The target is a HicA-family addiction module toxin: MNRLPVISGKELCRTLEKIGYFIDHQTGSHIILRHESPPYRRLTVPDHKEIAKGTLRAIIRQAGLTVEEFKELLL

The starting binder is an antibody Fv, its heavy (HC) and light (LC) chains each numbered sequentially: VH: QVQLQESGAGLVKPSETLSLTCGVAGGSISGYVWSWIRQPPGKGLEWIGEILQGGVTYYNPSLKSRVTISVDTSKSQFSLKLSSVTAADTAVYYCARGELGEGRVGEFAYWGQGTLVTVSS VL: DIQMTQSPSILSASVGDRVTITCRASQSDVDSVAWYQQKPGKAPTLVIYDSSKLYSGVPSRFSGTESGTEFTLTISSLQPDDFATYYCQQGYDTPFTFGQGTKLEIK

Folding the sequences together gives this model.
């Protein structure tokens, strides 16, 4: 089993788009995502080349995913 | 300075619902992870579940269909309901706060004192 | 679910001893473990987080390490206040899970 990889903010956004998130807009270094289905969750993703592991896990949990589910989305 | 305190009935009949409240004092309820963890007498710790900002919940799969965790921001409280209890649910119940943010990886620095709930006819 | 297998279950030691408690994760992707101390009748207290970081106010004789699936808690010179039960906990993915505990007793 591979550890959770170091990924960019852009890669995180593309991965979350697979489960119904879309980029709403960007404010400076932060990309704002919204989910297309109720409860229309909003996420904020740092537009960094490398997202810190604690920040990545917080976003994964706020997105409604386990780490295992997220890793499956990465392919 | 954050202080957590569990409250609720200490005796619950089999098949009924265990209901606990955690009061949060000395800090904001927003921006954190709020968790319930239990410990049967003389045994180890079991994570029950958590609630995050925006109402996102995660429950231990072993308890999932019986667990509800909720937040009341106006009262600075979060709660646990565990339905259909049996003697196996007798435990000390702890509420705990986890962090959200960089460098935090699922640890619990703030715990309530714990409250014993006994399931007995 | 990620299982944390903690050893030993009981550890007898004397004041001044160096002691080591070990947790093994069931999955190789676990990269973060917390360690807790619990005294009878009290809530657990955080000792180590993120496998090796000392929590604020915890004495420097406590340390944590990680190697592969193995996570350790070491007390370099055991003090009377350190006799307690210790738990590891993986904080990597839900459900968060604890080791079964190590009771550290006076010899």

All structures and effects on binding described here are computed predictions, not measurements.

## Mutant 1

The first mutation is HC Tyr58→His. This CDR-H2 tyrosine lies against target Arg61, Gly64 and Leu65, hydrogen-bonding to the backbone of Arg61 and Leu65. The change greatly increases predicted affinity and is carried forward.

Histidine keeps these contacts except the Leu65 hydrogen bond, while the backbones of HC Gln53 and Gly54 gain bonds to target Gln62 and Arg41, respectively. The smaller ring may let the loop settle closer.

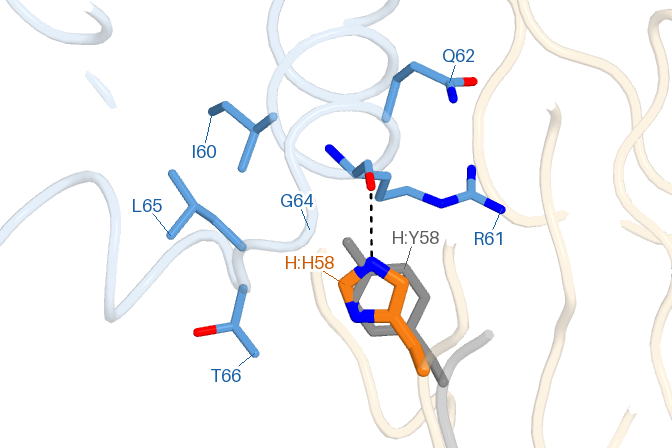
HC Tyr58→His, with the old side chain gray, the new one orange, and target residues, including Arg61, Gly64 and Leu65, blue. Here and below, any dashes link polar atoms that lie close in one sampled model; some don't hold up in repeat predictions, and the text doesn't count them.

## Mutant 2

HC Val56→Ile + HC His58→Lys changes the valine touching target Arg41 and the new histidine. The pair is predicted to render the binder less potent than the best design so far.

Isoleucine adds contact with target Gln62, but lysine holds only Gly64, abandoning Arg61 and Leu65. A flexible chain may fit here less well than a ring.

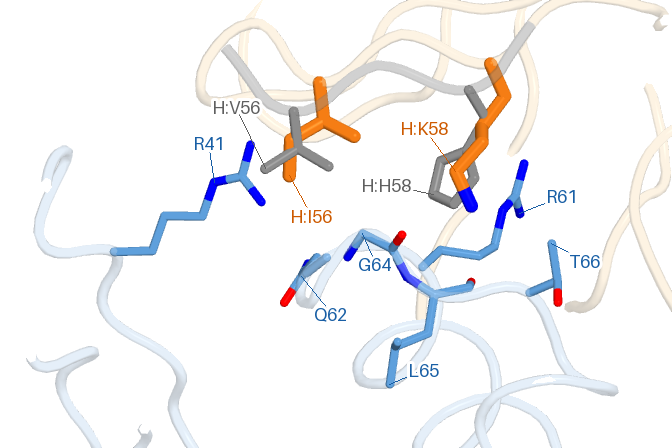
HC Val56→Ile + HC His58→Lys near target Arg41, Arg61, Gln62 and Gly64.

## Mutant 3

HC Glu107→Ala removes a CDR-H3 charge with no stable target contact. Basically, it leaves predicted binding where it was and is not kept.

Alanine also stays clear of the target, which probably explains the tolerance, although LC Ser32 gains a hydrogen bond to target Arg57.

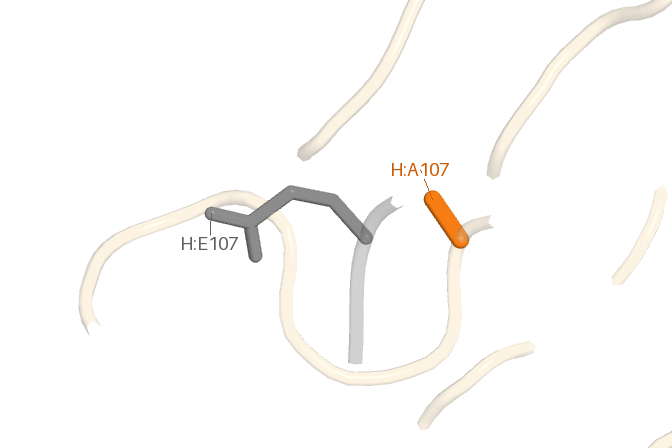
HC Glu107→Ala, with no target residue close enough to draw.

## Mutant 4

LC Ser51→Thr alters a CDR-L2 residue that also lacks a lasting contact. If tested, it is expected to come out level with the best design so far, so mutant 1 stays.

Threonine's extra methyl apparently has nothing on the target to reach.

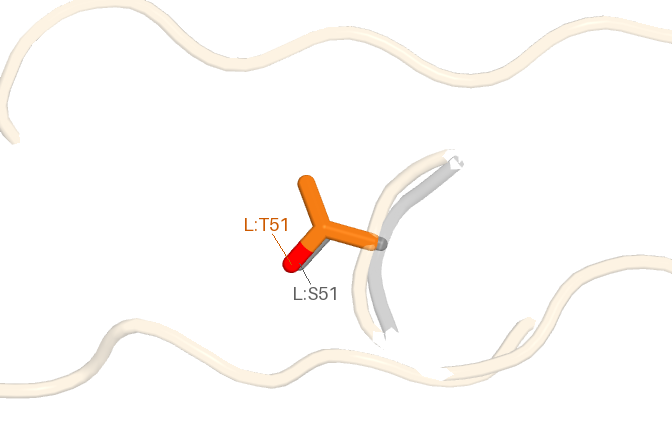
LC Ser51→Thr, with no target residue nearby.

## Mutant 5

In HC Gly101→Asp + HC Arg104→Leu + LC Ser51→Thr, only the original glycine grazes the target, at Gly54 and Ala58. The combination increases predicted affinity, and all three mutations are carried forward.

No new side chain engages the target steadily. Instead, the backbones of HC Val105 and LC Gly91 gain hydrogen bonds to target Arg57, which loses its salt bridge to LC Asp31. The effect seems indirect, perhaps through a reshaped CDR-H3.

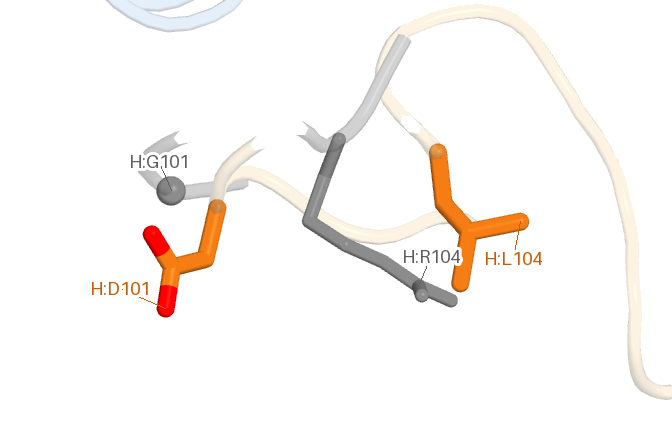
HC Gly101→Asp + HC Arg104→Leu, with no target residue nearby.

## Mutant 6

HC Leu100→Val + LC Phe96→Gln replaces side chains resting on target Ala58 and Arg61, respectively. The pair is predicted to render the binder far less potent than the best design so far.

Valine loses Ala58, and glutamine only brushes Arg61. New Arg61 contacts from LC Gly91 and Thr94 apparently cannot replace the lost hydrophobic packing.

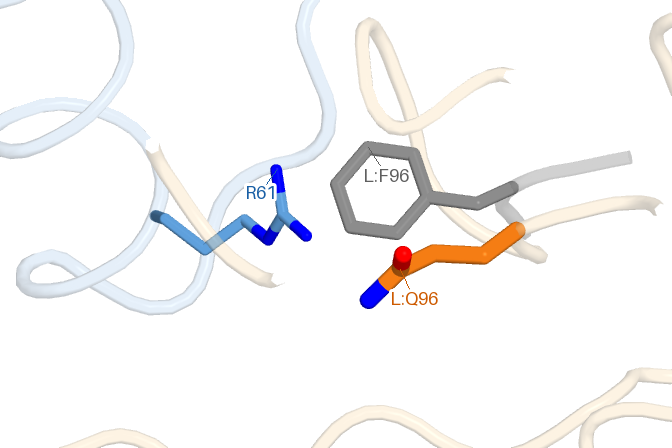
LC Phe96→Gln beside target Arg61.

## Mutant 7

Next comes LC Ser28→Tyr + LC Tyr92→Met + LC Phe96→Gln. The serine bonds to target Met1's backbone, the original tyrosine covers Arg57 and Val67 and bonds to Lys71, and the phenylalanine meets Arg61. Basically, the trio pushes predicted binding sharply downward.

Methionine retains only Arg57, and the other replacements skim the target. Losing the CDR-L3 aromatic rings is a plausible cause.

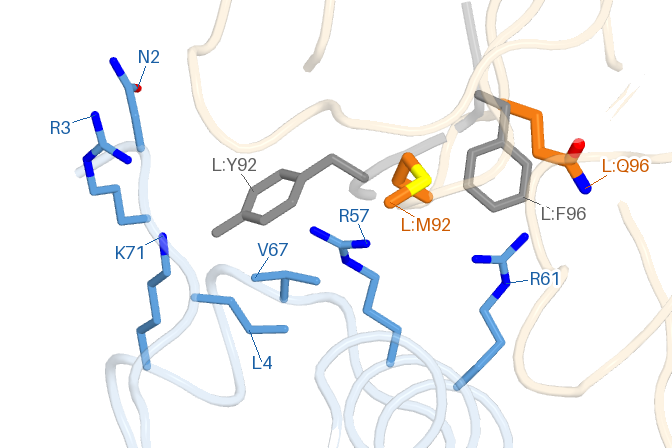
LC Tyr92→Met + LC Phe96→Gln near target Arg57, Arg61, Val67 and Lys71.

## Mutant 8

HC Val33→Leu + HC Glu107→Ala changes a CDR-H1 valine grazing target Arg61 and the noncontacting glutamate. If tested, it is expected to come out ahead of the best design so far, and both mutations are kept.

Neither residue gains contacts, but HC Glu102 now hydrogen-bonds to the backbone of target Lys53 and Gly54, while some Arg57 contacts lapse. Since the alanine alone was neutral earlier, leucine may help reposition CDR-H3, though it is never tested alone.

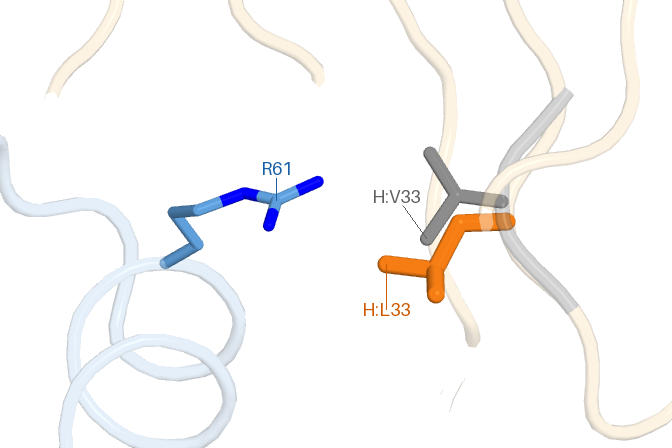
HC Val33→Leu beside target Arg61.

## Mutant 9

HC His58→Ile + LC Tyr92→Gln removes the histidine against target Arg61, Gly64 and Leu65 and the tyrosine against Leu4, Arg57 and Val67. The change greatly decreases predicted affinity relative to mutant 8.

The binder cannot be placed reliably, so new contacts are unknown. Either ring could be needed for packing.

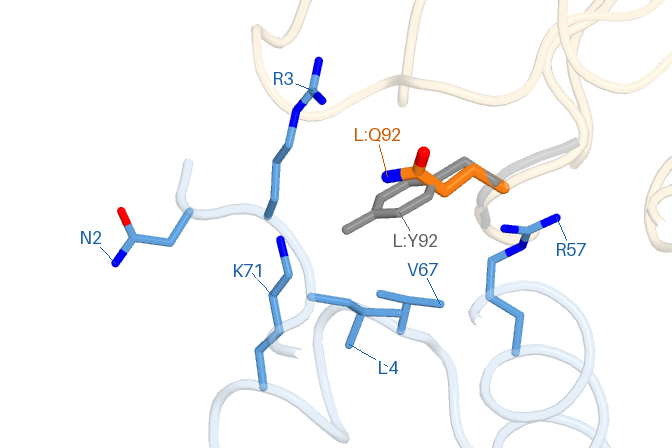
LC Tyr92→Gln, laid onto the earlier design's pose, near target Leu4, Arg57 and Val67.

## Mutant 10

HC Val56→Ala + HC Glu102→Thr shortens the valine on target Arg41 and the glutamate contacting Ala52, Lys53 and Gly54. The pair is predicted to render the binder far less potent than the best design so far.

Both replacements make only glancing contact, and HC His58 loses its bond to target Arg61. Threonine is probably too short to reach the backbone that glutamate binds.

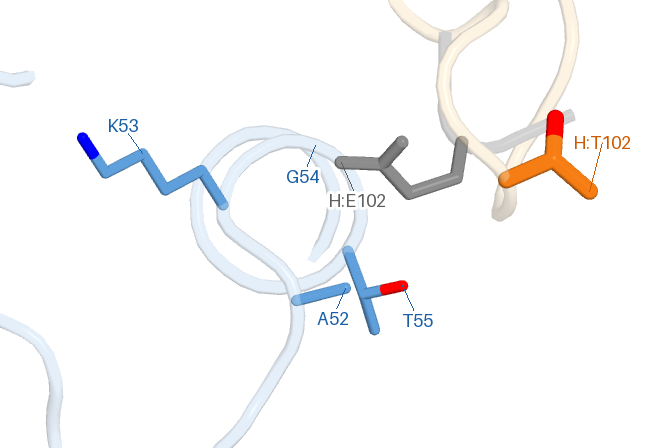
HC Glu102→Thr near target Ala52, Lys53 and Gly54.

## Mutant 11

HC Glu102→Asn + LC Tyr92→Met + LC Asp93→Met changes the same glutamate and tyrosine, plus an aspartate that touches target Thr66 and bonds to the backbone of Val67 and Glu68. Basically, this pushes predicted binding steeply downward.

No dependable binding geometry emerges. Both acids sit at the starts of target helices, where exposed backbone NH groups favor carboxylates, so their removal may be costly.

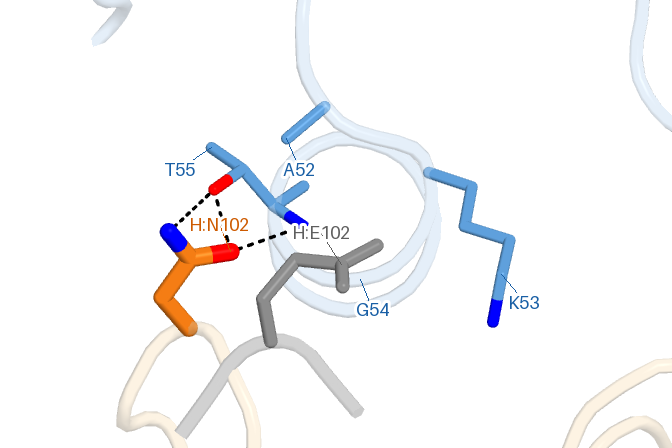
HC Glu102→Asn near target Lys53, Gly54 and Thr55.

## Mutant 12

HC Leu52→His + HC His58→Leu + HC Gly106→Glu alters residues around target Arg61: the leucine also touches Gln62, the histidine bonds to Arg61's backbone, and the glycine makes slight contact. If tested, it is expected to come out far behind the best design so far.

HC Glu106 forms a salt bridge with target Arg57, but HC His52 loses Arg61, and HC Leu58 and Glu102 lack the earlier bonds to target backbone. These losses probably outweigh the new bridge.

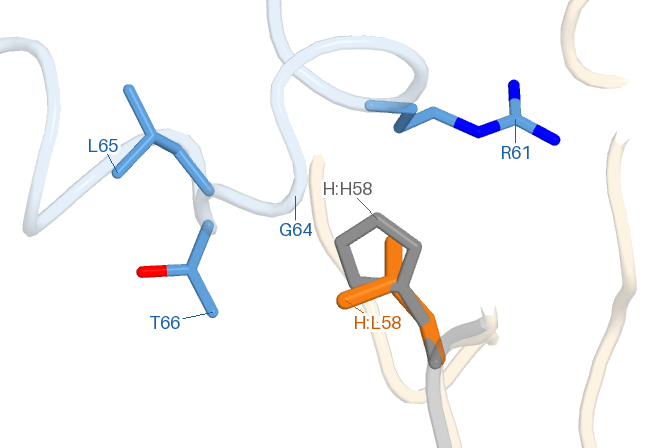
HC His58→Leu near target Arg61, Gly64 and Leu65.

## Mutant 13

HC Gln53→Pro + LC Ser32→Tyr replaces a glutamine whose backbone bonds to target Gln62 and a serine bonded to Arg57. The change greatly decreases predicted affinity.

Proline loses the Gln62 contact, while tyrosine leans on target Lys53 and Arg57 without serine's hydrogen bond. Proline's constrained backbone, tyrosine's bulk or both may disturb the fit.

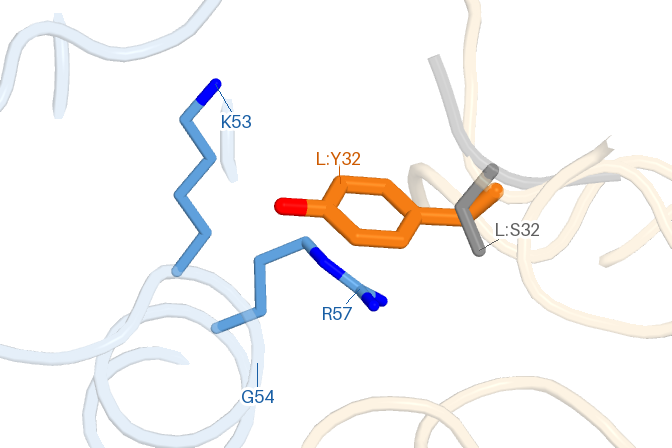
LC Ser32→Tyr near target Lys53, Gly54 and Arg57.

## Mutant 14

HC Glu102→Phe + LC Tyr92→Ile + LC Thr94→Gln changes residues lying against target Gly54, Val67 and Arg61, respectively. The trio is predicted to render the binder far less potent than the best design so far.

The modelled complex is too uncertain to supply contacts. Phenylalanine cannot reproduce glutamate's hydrogen bonds, which may contribute.

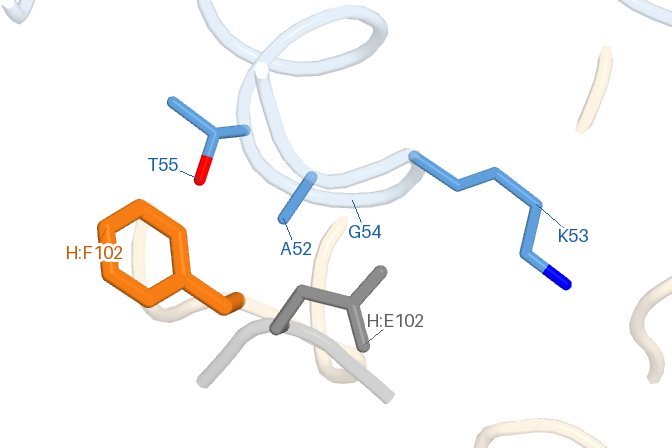
HC Glu102→Phe near target Ala52, Lys53 and Gly54.

## Mutant 15

HC Val56→Thr + HC Val105→Asp + LC Phe96→Arg replaces nonpolar side chains touching target Arg41, the Gly54/Ala58 patch and Arg61, respectively. Basically, this pushes predicted binding far downward.

The binder's placement is unresolved. Plausibly, aspartate is costly to bury against a nonpolar patch, and arginine repels target Arg61.

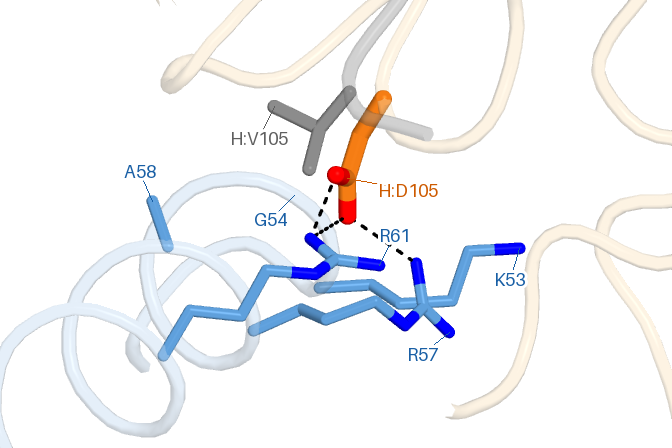
HC Val105→Asp near target Gly54, Arg57 and Ala58.

## Mutant 16

LC Val30→Ile + LC Tyr92→Leu + LC Asp93→Thr changes a valine brushing target Arg3 and the pair contacting Val67. If tested, it is expected to come out far behind the best design so far.

Without a trustworthy structure, we can only suspect the loss of the ring and the backbone-binding carboxylate.

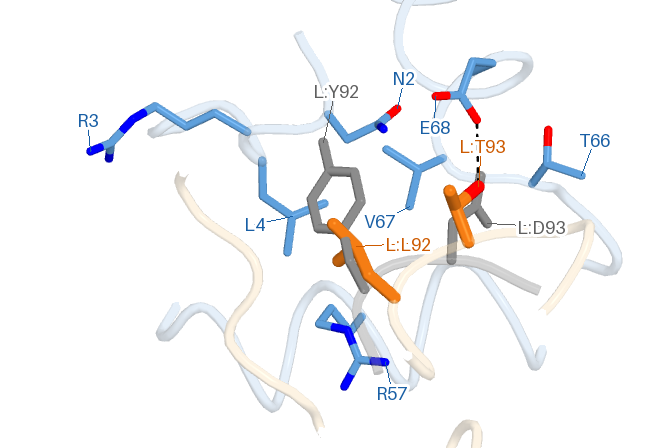
LC Tyr92→Leu + LC Asp93→Thr near target Arg57, Val67 and Glu68.

## Mutant 17

LC Tyr92→Phe removes the hydroxyl that bonds to target Lys71. The change does not appreciably alter predicted affinity and is not kept.

Phenylalanine still covers target Leu4, Arg57 and Val67, suggesting that the ring matters more than the hydrogen bond.

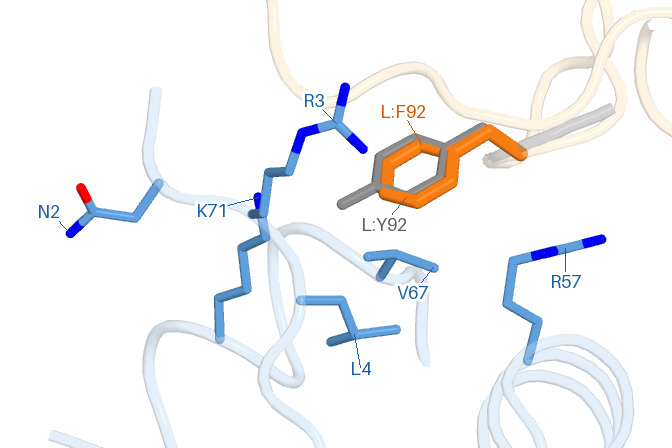
LC Tyr92→Phe near target Leu4, Arg57, Val67 and Lys71.

## What the predictions favor

The best design overall is mutant 8, predicted to bind far better than the start. It carries HC Val33→Leu + HC Tyr58→His + HC Gly101→Asp + HC Arg104→Leu + HC Glu107→Ala + LC Ser51→Thr.

Its sequence is: VH: QVQLQESGAGLVKPSETLSLTCGVAGGSISGYLWSWIRQPPGKGLEWIGEILQGGVTHYNPSLKSRVTISVDTSKSQFSLKLSSVTAADTAVYYCARGELDEGLVGAFAYWGQGTLVTVSS VL: DIQMTQSPSILSASVGDRVTITCRASQSDVDSVAWYQQKPGKAPTLVIYDTSKLYSGVPSRFSGTESGTEFTLTISSLQPDDFATYYCQQGYDTPFTFGQGTKLEIK

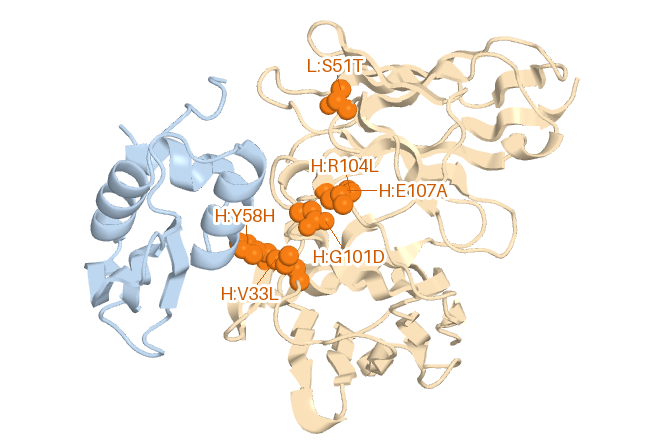
The final complex, with the target pale blue, the binder pale orange and side chains that differ from the start as orange spheres.

The predictions favor surrounding target Arg61 with a salt bridge from HC Glu50, hydrophobic packing from HC Leu52 and LC Phe96, and a compact hydrogen-bonding ring at HC His58, the only improvement isolated by a single mutation. They also favor carboxylates at HC 102 and LC 93 facing the starts of target helices, tyrosine or phenylalanine at LC 92, and nonpolar side chains at HC 56, 100 and 105.

The warnings all come from combined mutations, so individual blame is uncertain. Still, the predictions argue against replacing the interface rings with nonaromatic side chains, removing the backbone-binding acids, or putting charges where nonpolar side chains meet the target.